# Nanobody mutations against bacterial dihydroorotate dehydrogenase

Target, bacterial dihydroorotate dehydrogenase (possibly a single domain): MPVFLILSACPDADTAQRLARTLVEERLAACVSLLPGAVSTYRWQGQVEQATEVQLLAKTSADRRDALMARLAELHPYELPEILAVETAAGLPAYRDWVVAETRADARAPE

Starting nanobody, numbered sequentially along its chain: QVQLQESGGGLVQPGGSLRLSCAASGFIVGKSAMSWVRQAPGEGREWVSAISRGFAFTYYADSVKGRFTIARDNVKNTLYLLMDSLKSDDTAVYYCARANMRGIHDMRFGIWGQGTQVTVSS

The two are predicted to dock like this:
């Protein structure tokens, strides 16, 4: 099963940490990495603006990707949050297996 | 038709407490990011606090962190700012605003109330 990376920009470290914790606790992501020091330049309400943000990077299974994105959109403080999915082309087999195992809904695979 | 009305300001001594209210009409407070902003005499506007539309996140300026609490009551469609341990530097007119969270530190909010005066004096 392919592993996906989910990208999202957060306004600060506390917000990013709370989102990361929720995504892992709910088994939507196996791991969430937070990368501080992102500088985002964008147009908002007709003005070019710049903000310092924390980049959230979640690792999840293909079958949990859409649920993760929906939950993140629900929880995210931004009105229009960055939420993008990237499929990994390859990965360490044991790591991919771990990501799949840690993202089973209800702590057991439905069968 | 969208209106915001602040109340609850007044004169207090240093160390005192106040609760500001912002009654909203023409929109639902819980569906928007909401913010408190203040303006001291002769100063520009200073962002104070915000609450996200997702109900999960509150934000505070460093100058008020630990002393002020933003809250809302969706039944009364009202935003609150609970202010404790007030200092003379907190003297200002306080405004509530509807905000877009992408720019919560941006003072270019589109909808403002009339303001309520808070005066902290010894």
């Amino acid at each position: 099963m392919p592993v996906f990376l989910i990208l999202s920009a957060c306004p600060d470290a506390d917000t990013a940490q709370r989102l990361a914790r929720t995504l892992v606790e709910e088994r939507l992501a196996a791991c969430v990495s937070l990368l501080p020091g992102a500088v985002s330049t964008y147009r908002w309400q007709g003005q070019v603006e710049q903000a310092t943000e924390v980049q959230l990077l979640a690792k999840t299974s293909a079958d949990r990707r859409d649920a993760l994105m929906a939950r993140l959109a629900e929880l995210h403080p931004y009105e229009l949050p960055e939420i993008l999915a990237v499929e990994t082309a390859a990965g360490l087999p044991a790591y991919r297996d771990w990501v799949v195992a840690e993202t089973r809904a209800d702590a057991r695979a439905p069968e | 038709q969208v209106q915001l009305q602040e109340s609850g300001g007044g004169l207090v001594q240093p160390g005192g407490s106040l609760r500001l209210s912002c009654a909203a009409s023409g929109f639902i407070v819980g569906k928007s990011a909401m913010s408190w902003v203040r303006q001291a005499p002769g100063e520009g506007r200073e962002w104070v606090s915000a609450i996200s539309r997702g109900f999960a996140f509150t934000y505070y300026a460093d100058s008020v962190k630990g002393r002020f609490t933003i809250a809302r009551d969706n039944v009364k469609n009202t935003l609150y700012l609970l202010m404790d341990s007030l200092k003379s530097d907190d003297t200002a007119v306080y405004y509530c605003a509807r905000a877009n969270m992408r720019g919560i530190h941006d003072m270019r909010f589109g909808i403002w109330g009339q303001g309520t005066q808070v005066t902290v004096s010894s």

All structures and mutation effects described here were computational predictions, not measurements.

## Mutant 1

The starting nanobody, the first working design, was mutated from tyrosine 59 to lysine in binding loop CDR2 and arginine 108 to aspartate in CDR3. It had no reliable pose, so the original contacts were unknown. Of the two designs, the better predicted binder was the working design. The mutant could not be placed confidently either, leaving the loss unexplained.

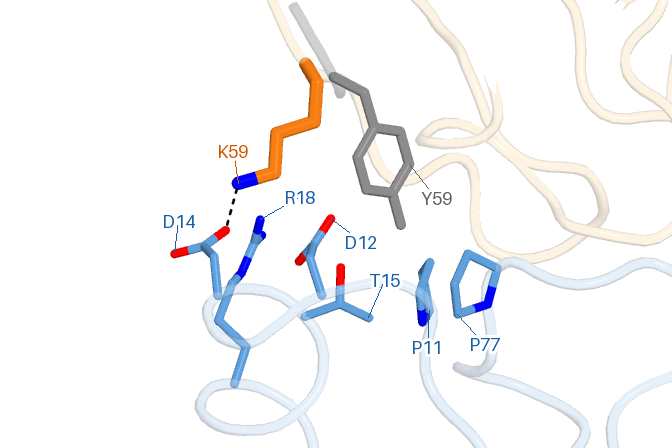
Tyrosine 59 to lysine near target Pro11, Thr15 and Pro77, with the old side chain gray, the new one orange and target residues blue. Each close-up shows one of several predicted models, with close polar atoms joined by dashes; the text counts only contacts that most of the models share.

## Mutant 2

The mutations were phenylalanine 57 to asparagine in CDR2 and arginine 102 to lysine in CDR3. One would expect this mutant to bind more weakly than the working design. Neither had dependable contacts, so the cost of removing a ring or reshaping a positive side chain could not be traced.

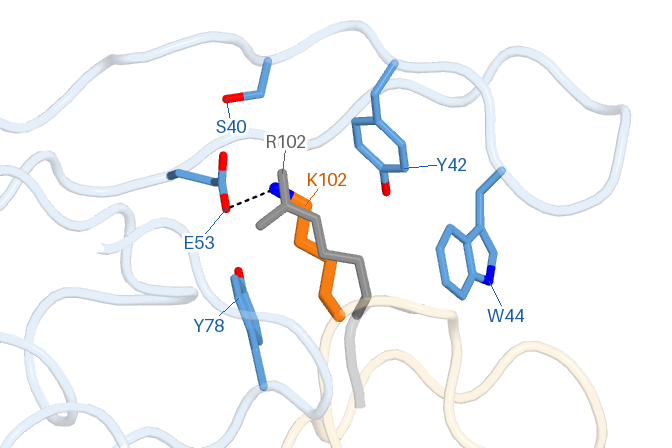
Arginine 102 to lysine near target Tyr42, Glu53 and Tyr78.

## Mutant 3

Two large side chains were shortened, tyrosine 59 to alanine and arginine 108 to serine. The predicted outcome was a loss of binding. The pose stayed uncertain, but a second loss at this pair suggested that at least one original residue was useful.

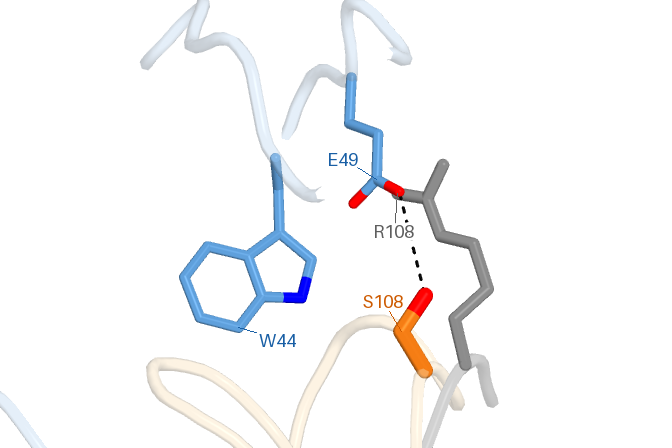
Arginine 108 to serine near target Trp44 and Glu49, with the old binder laid onto the new pose.

## Mutant 4

This mutant combined phenylalanine 57 to glutamate with glycine 103 to arginine in CDR3. Neither it nor the working design was the better predicted binder, and the starting sequence was kept. Without a trustworthy pose, two neutral changes could not be distinguished from two that cancelled.

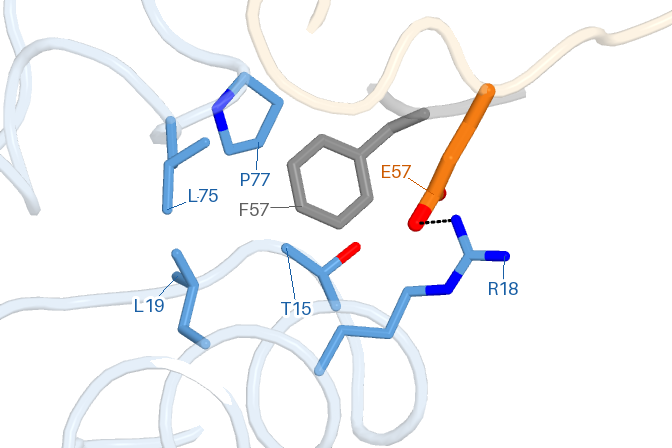
Phenylalanine 57 to glutamate near target Thr15, Arg18 and Leu19.

## Mutant 5

The mutations were tyrosine 59 to threonine and, in CDR3, methionine 101 to glutamine. One would expect weaker binding than with the working design. Both introduced more polar side chains, but no reliable contacts were available to explain the result.

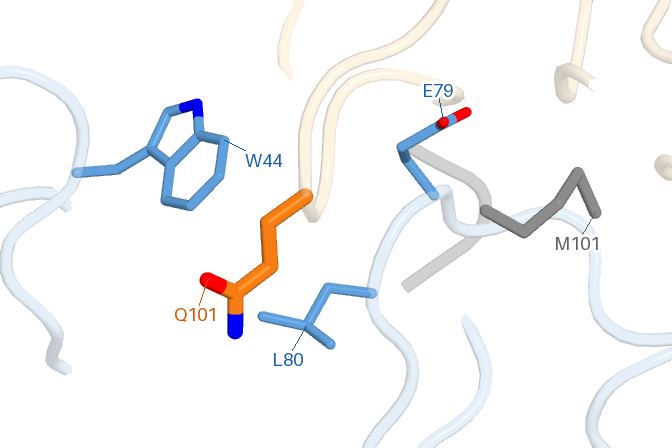
Methionine 101 to glutamine near target Trp44, Glu79 and Leu80, with the old binder laid onto the new pose.

## Mutant 6

CDR3 became more positive through glycine 103 to arginine and aspartate 106 to lysine, at positions with no known contacts. The predicted outcome was a gain in binding, and this became the working design.

A credible pose emerged, in which Arg103 lay against target Trp44, hydrogen-bonded to Gln45 and formed a salt bridge with Glu49. The binder's Lys106 grazed the same glutamate. Positive charge probably suited this acidic spot, though neither mutation was tested alone.

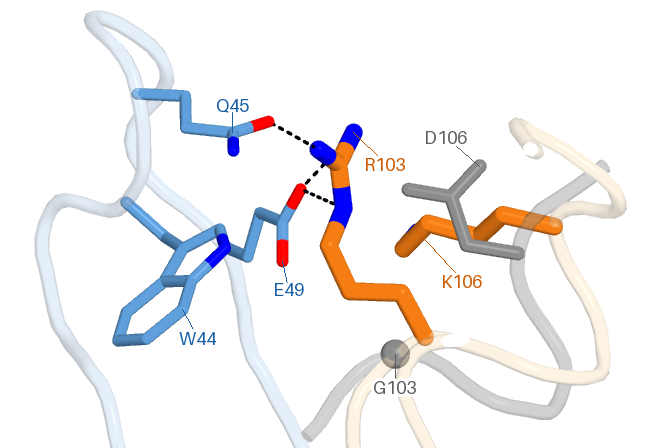
Glycine 103 to arginine and aspartate 106 to lysine near target Trp44, Gln45 and Glu49.

## Mutant 7

The mutations were phenylalanine 55 to leucine in CDR2 and arginine 102 to phenylalanine. Phe55 had rested on target Arg71 and Leu75, while Arg102 had met target Tyr42 and Tyr78 and paired with Glu53. Of the two designs, the better predicted binder was the mutant, which was carried forward.

The pose shifted. Leu55 touched target Leu75 and made a backbone hydrogen bond to Arg18, and Phe102 lay against target Trp44 and Glu79. The binder's Arg103 left Trp44 and Glu49 for the former partners of Arg102. Tyr59 gained packing on target Pro11 and Pro77, and Asn100 on target Glu79. The benefit may have come from this broader rearrangement.

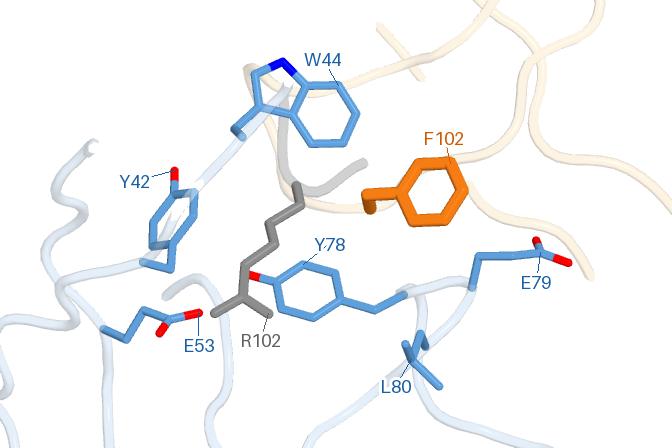
Arginine 102 to phenylalanine near target Tyr42, Trp44, Glu53 and Glu79.

## Mutant 8

This mutant paired phenylalanine 57 to serine with arginine 108 to isoleucine. Phe57 had nestled among target Thr15, Arg18, Leu19 and Pro77, and Arg108 against target Trp44. One would expect it to bind more weakly than the working design.

Ile108 still touched Trp44, but Ser57 offered only a hydrogen bond to Thr15. Nearby in the binder, Tyr59 lost its contacts, while Leu55 settled onto target Arg18 and Leu19. Serine was probably too small to replace the ring.

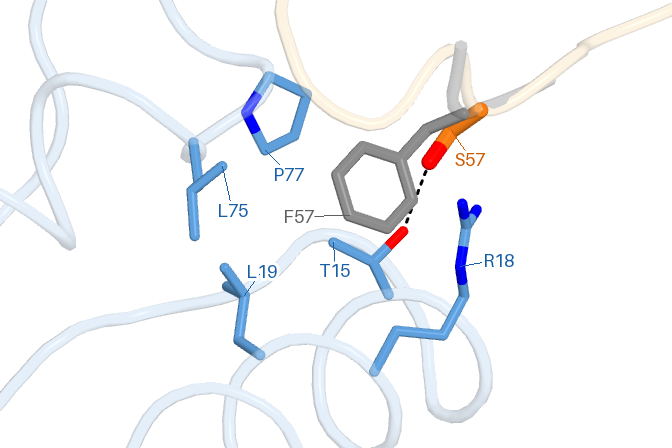
Phenylalanine 57 to serine near target Thr15, Arg18, Leu19 and Pro77.

## Mutant 9

The same residues, with the same starting contacts, were changed from phenylalanine 57 to glycine and arginine 108 to tyrosine. The computed outcome was a loss of binding.

Tyr108 reached target Trp44 and Gln45, whereas Gly57 only brushed target Arg18. The binder's Tyr59 again disengaged. Extra Leu55 contacts, including a backbone hydrogen bond with target Leu75, apparently could not compensate.

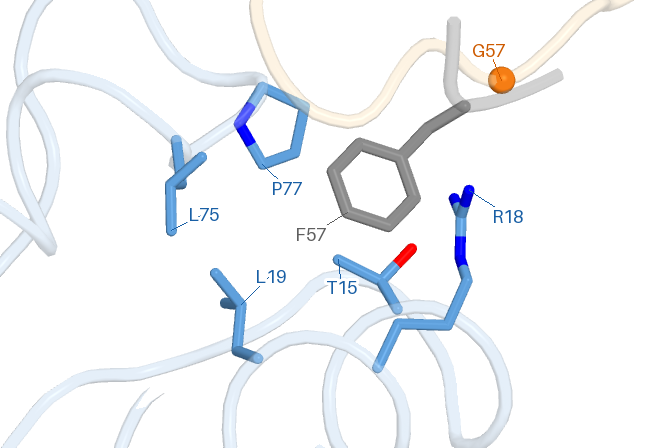
Phenylalanine 57 to glycine near target Thr15, Arg18, Leu19 and Pro77.

## Mutant 10

The mutations were phenylalanine 57 to threonine, facing the target helix around Arg18, and asparagine 100 to methionine, where CDR3 touched target Glu79. The better predicted binder of the two was the working design.

Met100 kept the Glu79 contact, but Thr57 merely skimmed target Asp14, Thr15 and Arg18. Once more the binder's Leu55 gained contacts and Tyr59 lost them, suggesting that the Phe57 ring also helped seat its aromatic neighbor.

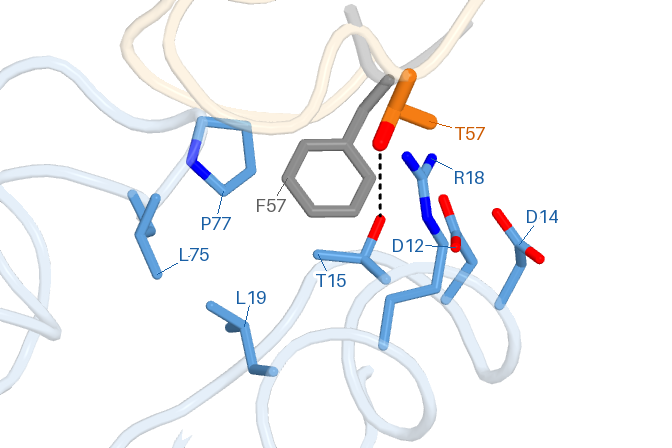
Phenylalanine 57 to threonine near target Asp14, Thr15 and Arg18.

## Mutant 11

This mutant carried arginine 53 to methionine in CDR2 and asparagine 100 to arginine. Arg53 had hydrogen-bonded to the backbone of target His76, and Asn100 had touched target Glu79. One would expect far weaker binding than with the working design.

No reliable pose remained. Methionine cannot donate arginine's side-chain hydrogen bonds, a plausible cause that this pair did not isolate.

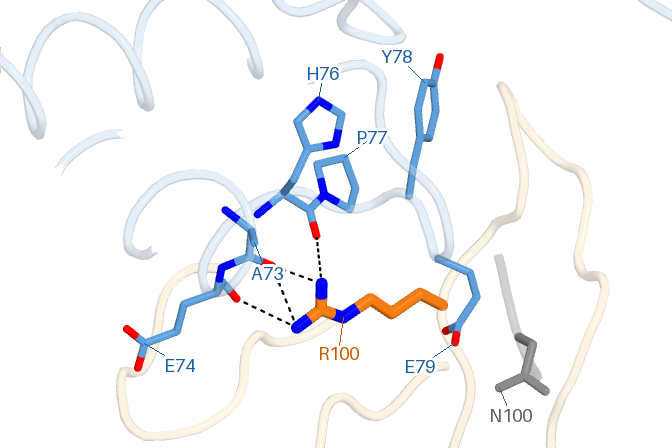
Asparagine 100 to arginine near target His76, Tyr78 and Glu79.

## Mutant 12

The mutations were methionine 101 to histidine and arginine 103 to isoleucine. Met101 had lain on target Pro77 and Tyr78, bonding backbone to backbone with Glu79. Arg103 had contacted target Tyr42 and Tyr78 and formed a salt bridge with Glu53. The predicted outcome was a large loss of binding.

The pose became uncertain. Losing the charge pair, methionine's flexible nonpolar packing, or both may have unseated CDR3.

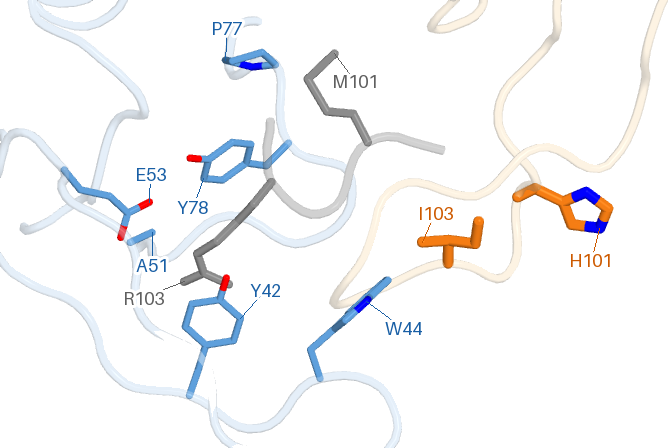
Methionine 101 to histidine and arginine 103 to isoleucine near target Tyr42, Glu53 and Tyr78, with the mutant laid onto the earlier pose.

## Mutant 13

Phenylalanine 57 to serine replaced the ring beside target Leu19, and arginine 103 to glycine replaced the partner of target Glu53. Of the two designs, the working design was by far the better predicted binder. The mutant could not be placed with confidence, perhaps because both loops had lost an anchor at once.

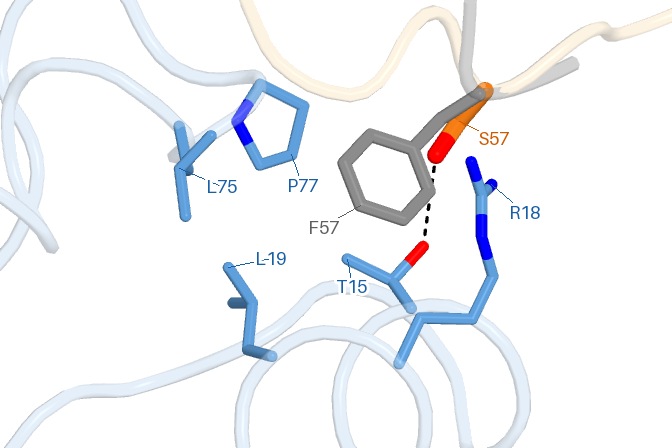
Phenylalanine 57 to serine near target Thr15, Arg18, Leu19 and Pro77.

## Mutant 14

The mutations were arginine 53 to phenylalanine and tyrosine 59 to lysine. Arg53 had bonded to the target backbone at His76, while Tyr59 had touched target Pro11 and Pro77 and hydrogen-bonded to Thr15. One would expect this mutant to bind far more weakly than the working design.

Its contacts were unresolved. Plausibly, phenylalanine could not supply the hydrogen bond, and lysine fitted the prolines less well than a flat ring.

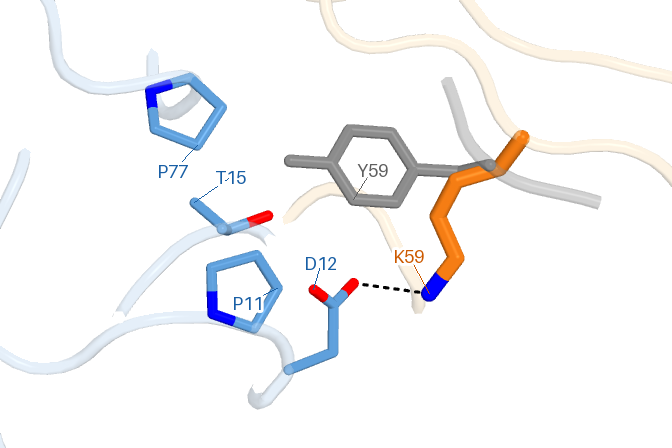
Tyrosine 59 to lysine near target Pro11, Thr15 and Pro77.

## Mutant 15

This mutant combined tyrosine 59 to tryptophan, at the contact with the two target prolines, and arginine 103 to leucine, at the salt bridge to target Glu53. The modelled outcome was a large loss of binding.

No dependable pose was found. Leucine could not pair with glutamate, and tryptophan may have been too bulky, but their effects were not separated.

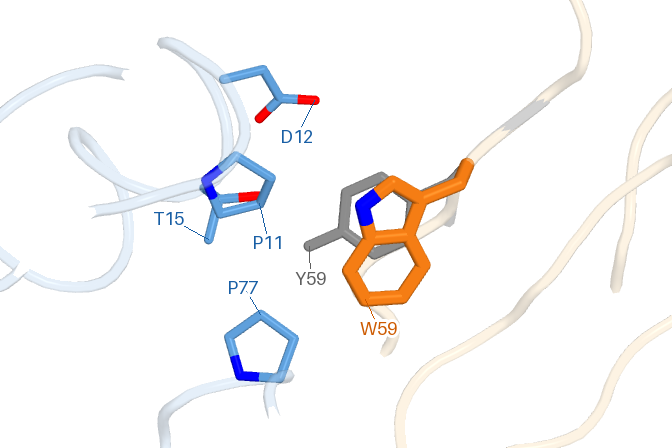
Tyrosine 59 to tryptophan near target Pro11, Thr15 and Pro77, with the mutant laid onto the earlier pose.

## Mutant 16

The mutations were leucine 55 to tryptophan and phenylalanine 102 to tyrosine. Leu55 had contacted target Arg18 and Leu75, and Phe102 target Trp44 and Glu79. Neither design was the better predicted binder, so the working design stayed.

Trp55 spread over target Arg18, Thr22 and Leu75, and Tyr102 added target Leu80. However, the binder's Arg53 lost its hydrogen bond to His76, possibly offsetting the added packing.

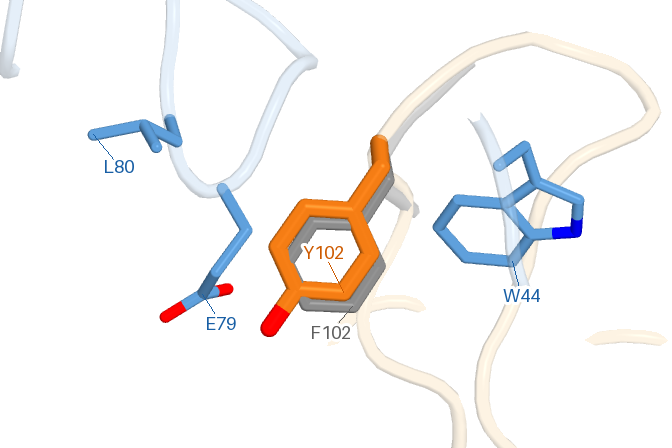
Phenylalanine 102 to tyrosine near target Trp44, Glu79 and Leu80.

## Mutant 17

Here asparagine 100 to arginine accompanied phenylalanine 102 to tyrosine. Both old residues had touched target Glu79, and Phe102 also Trp44. One would expect this mutant to bind more tightly than the working design, which it replaced.

Those contacts persisted, and Tyr102 also reached target Leu80. Arg100 may have complemented the negative charge of Glu79, although no salt bridge was modelled and neither mutation could take sole credit. Its acceptance here pointed to the loss of Arg53 as the likelier problem in mutant 11.

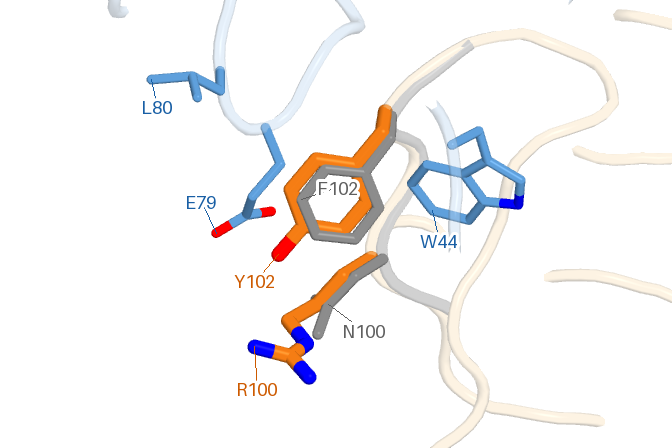
Asparagine 100 to arginine and phenylalanine 102 to tyrosine near target Trp44, Glu79 and Leu80.

## Mutant 18

The mutations were phenylalanine 57 to serine and tyrosine 102 to phenylalanine. Phe57 had sat among target Thr15, Arg18, Leu19 and Pro77, and Tyr102 against target Trp44, Glu79 and Leu80. The predicted outcome was a large loss of binding.

Phe102 kept the same partners, but Ser57 only hydrogen-bonded to Thr15. Although the binder's Leu55 gained packing, its Tyr59, Met101 and Lys106 lost their contacts with target Pro77, Tyr78 and Tyr42, respectively. Removing the Phe57 ring probably loosened the interface, though the missing tyrosine hydroxyl may have contributed.

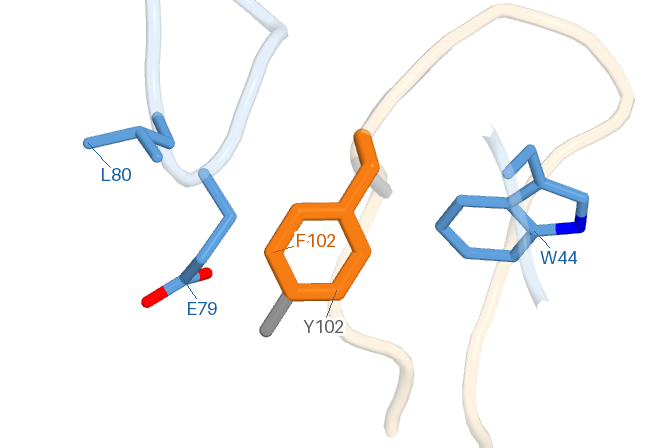
Tyrosine 102 to phenylalanine near target Trp44, Glu79 and Leu80.

## Final design and what the predictions favored

The best design overall was mutant 17: QVQLQESGGGLVQPGGSLRLSCAASGFIVGKSAMSWVRQAPGEGREWVSAISRGLAFTYYADSVKGRFTIARDNVKNTLYLLMDSLKSDDTAVYYCARARMYRIHKMRFGIWGQGTQVTVSS

It retained phenylalanine 55 to leucine, asparagine 100 to arginine, arginine 102 to tyrosine, glycine 103 to arginine and aspartate 106 to lysine. It was predicted to bind far better than the starting nanobody, with moderate confidence in the modelled interface.

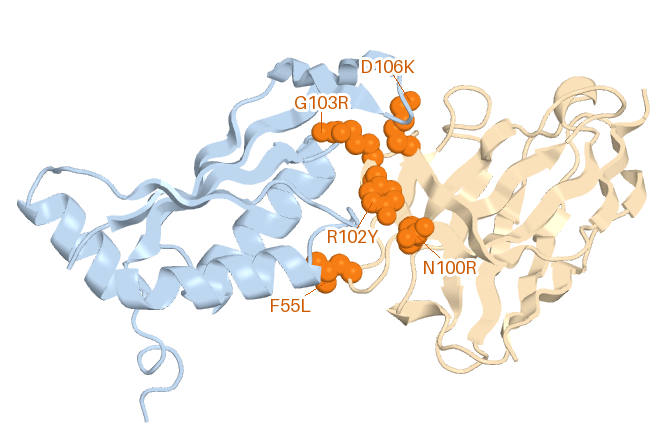
The final complex, with the target pale blue, the binder pale orange and side chains that differ from the start as orange spheres.

In CDR2, the predictions favored aromatic Phe57 and Tyr59 against the target's Thr15 helix and nearby prolines. They also favored a hydrogen-bond donor, Arg53, which in the final design reached the backbone of target Ala73, His76 and Tyr78. Leucine sufficed at position 55, beside target Leu75.

In CDR3, they favored nonpolar Met101 on target Pro77 and Tyr78, and an aromatic ring at 102 against target Trp44. Around these sat positive side chains facing the target's glutamates: Arg103 paired with Glu53, Lys106 paired with Glu49, and Arg100 lay beside Glu79.

Because mutations came in pairs, these individual preferences remained inferences. The predictions argued against small residues at 57, replacing Tyr59, and exchanging Arg53 or Arg103 for uncharged side chains. Extra contacts at positions 55 and 108 did not make up for losing the Phe57 ring.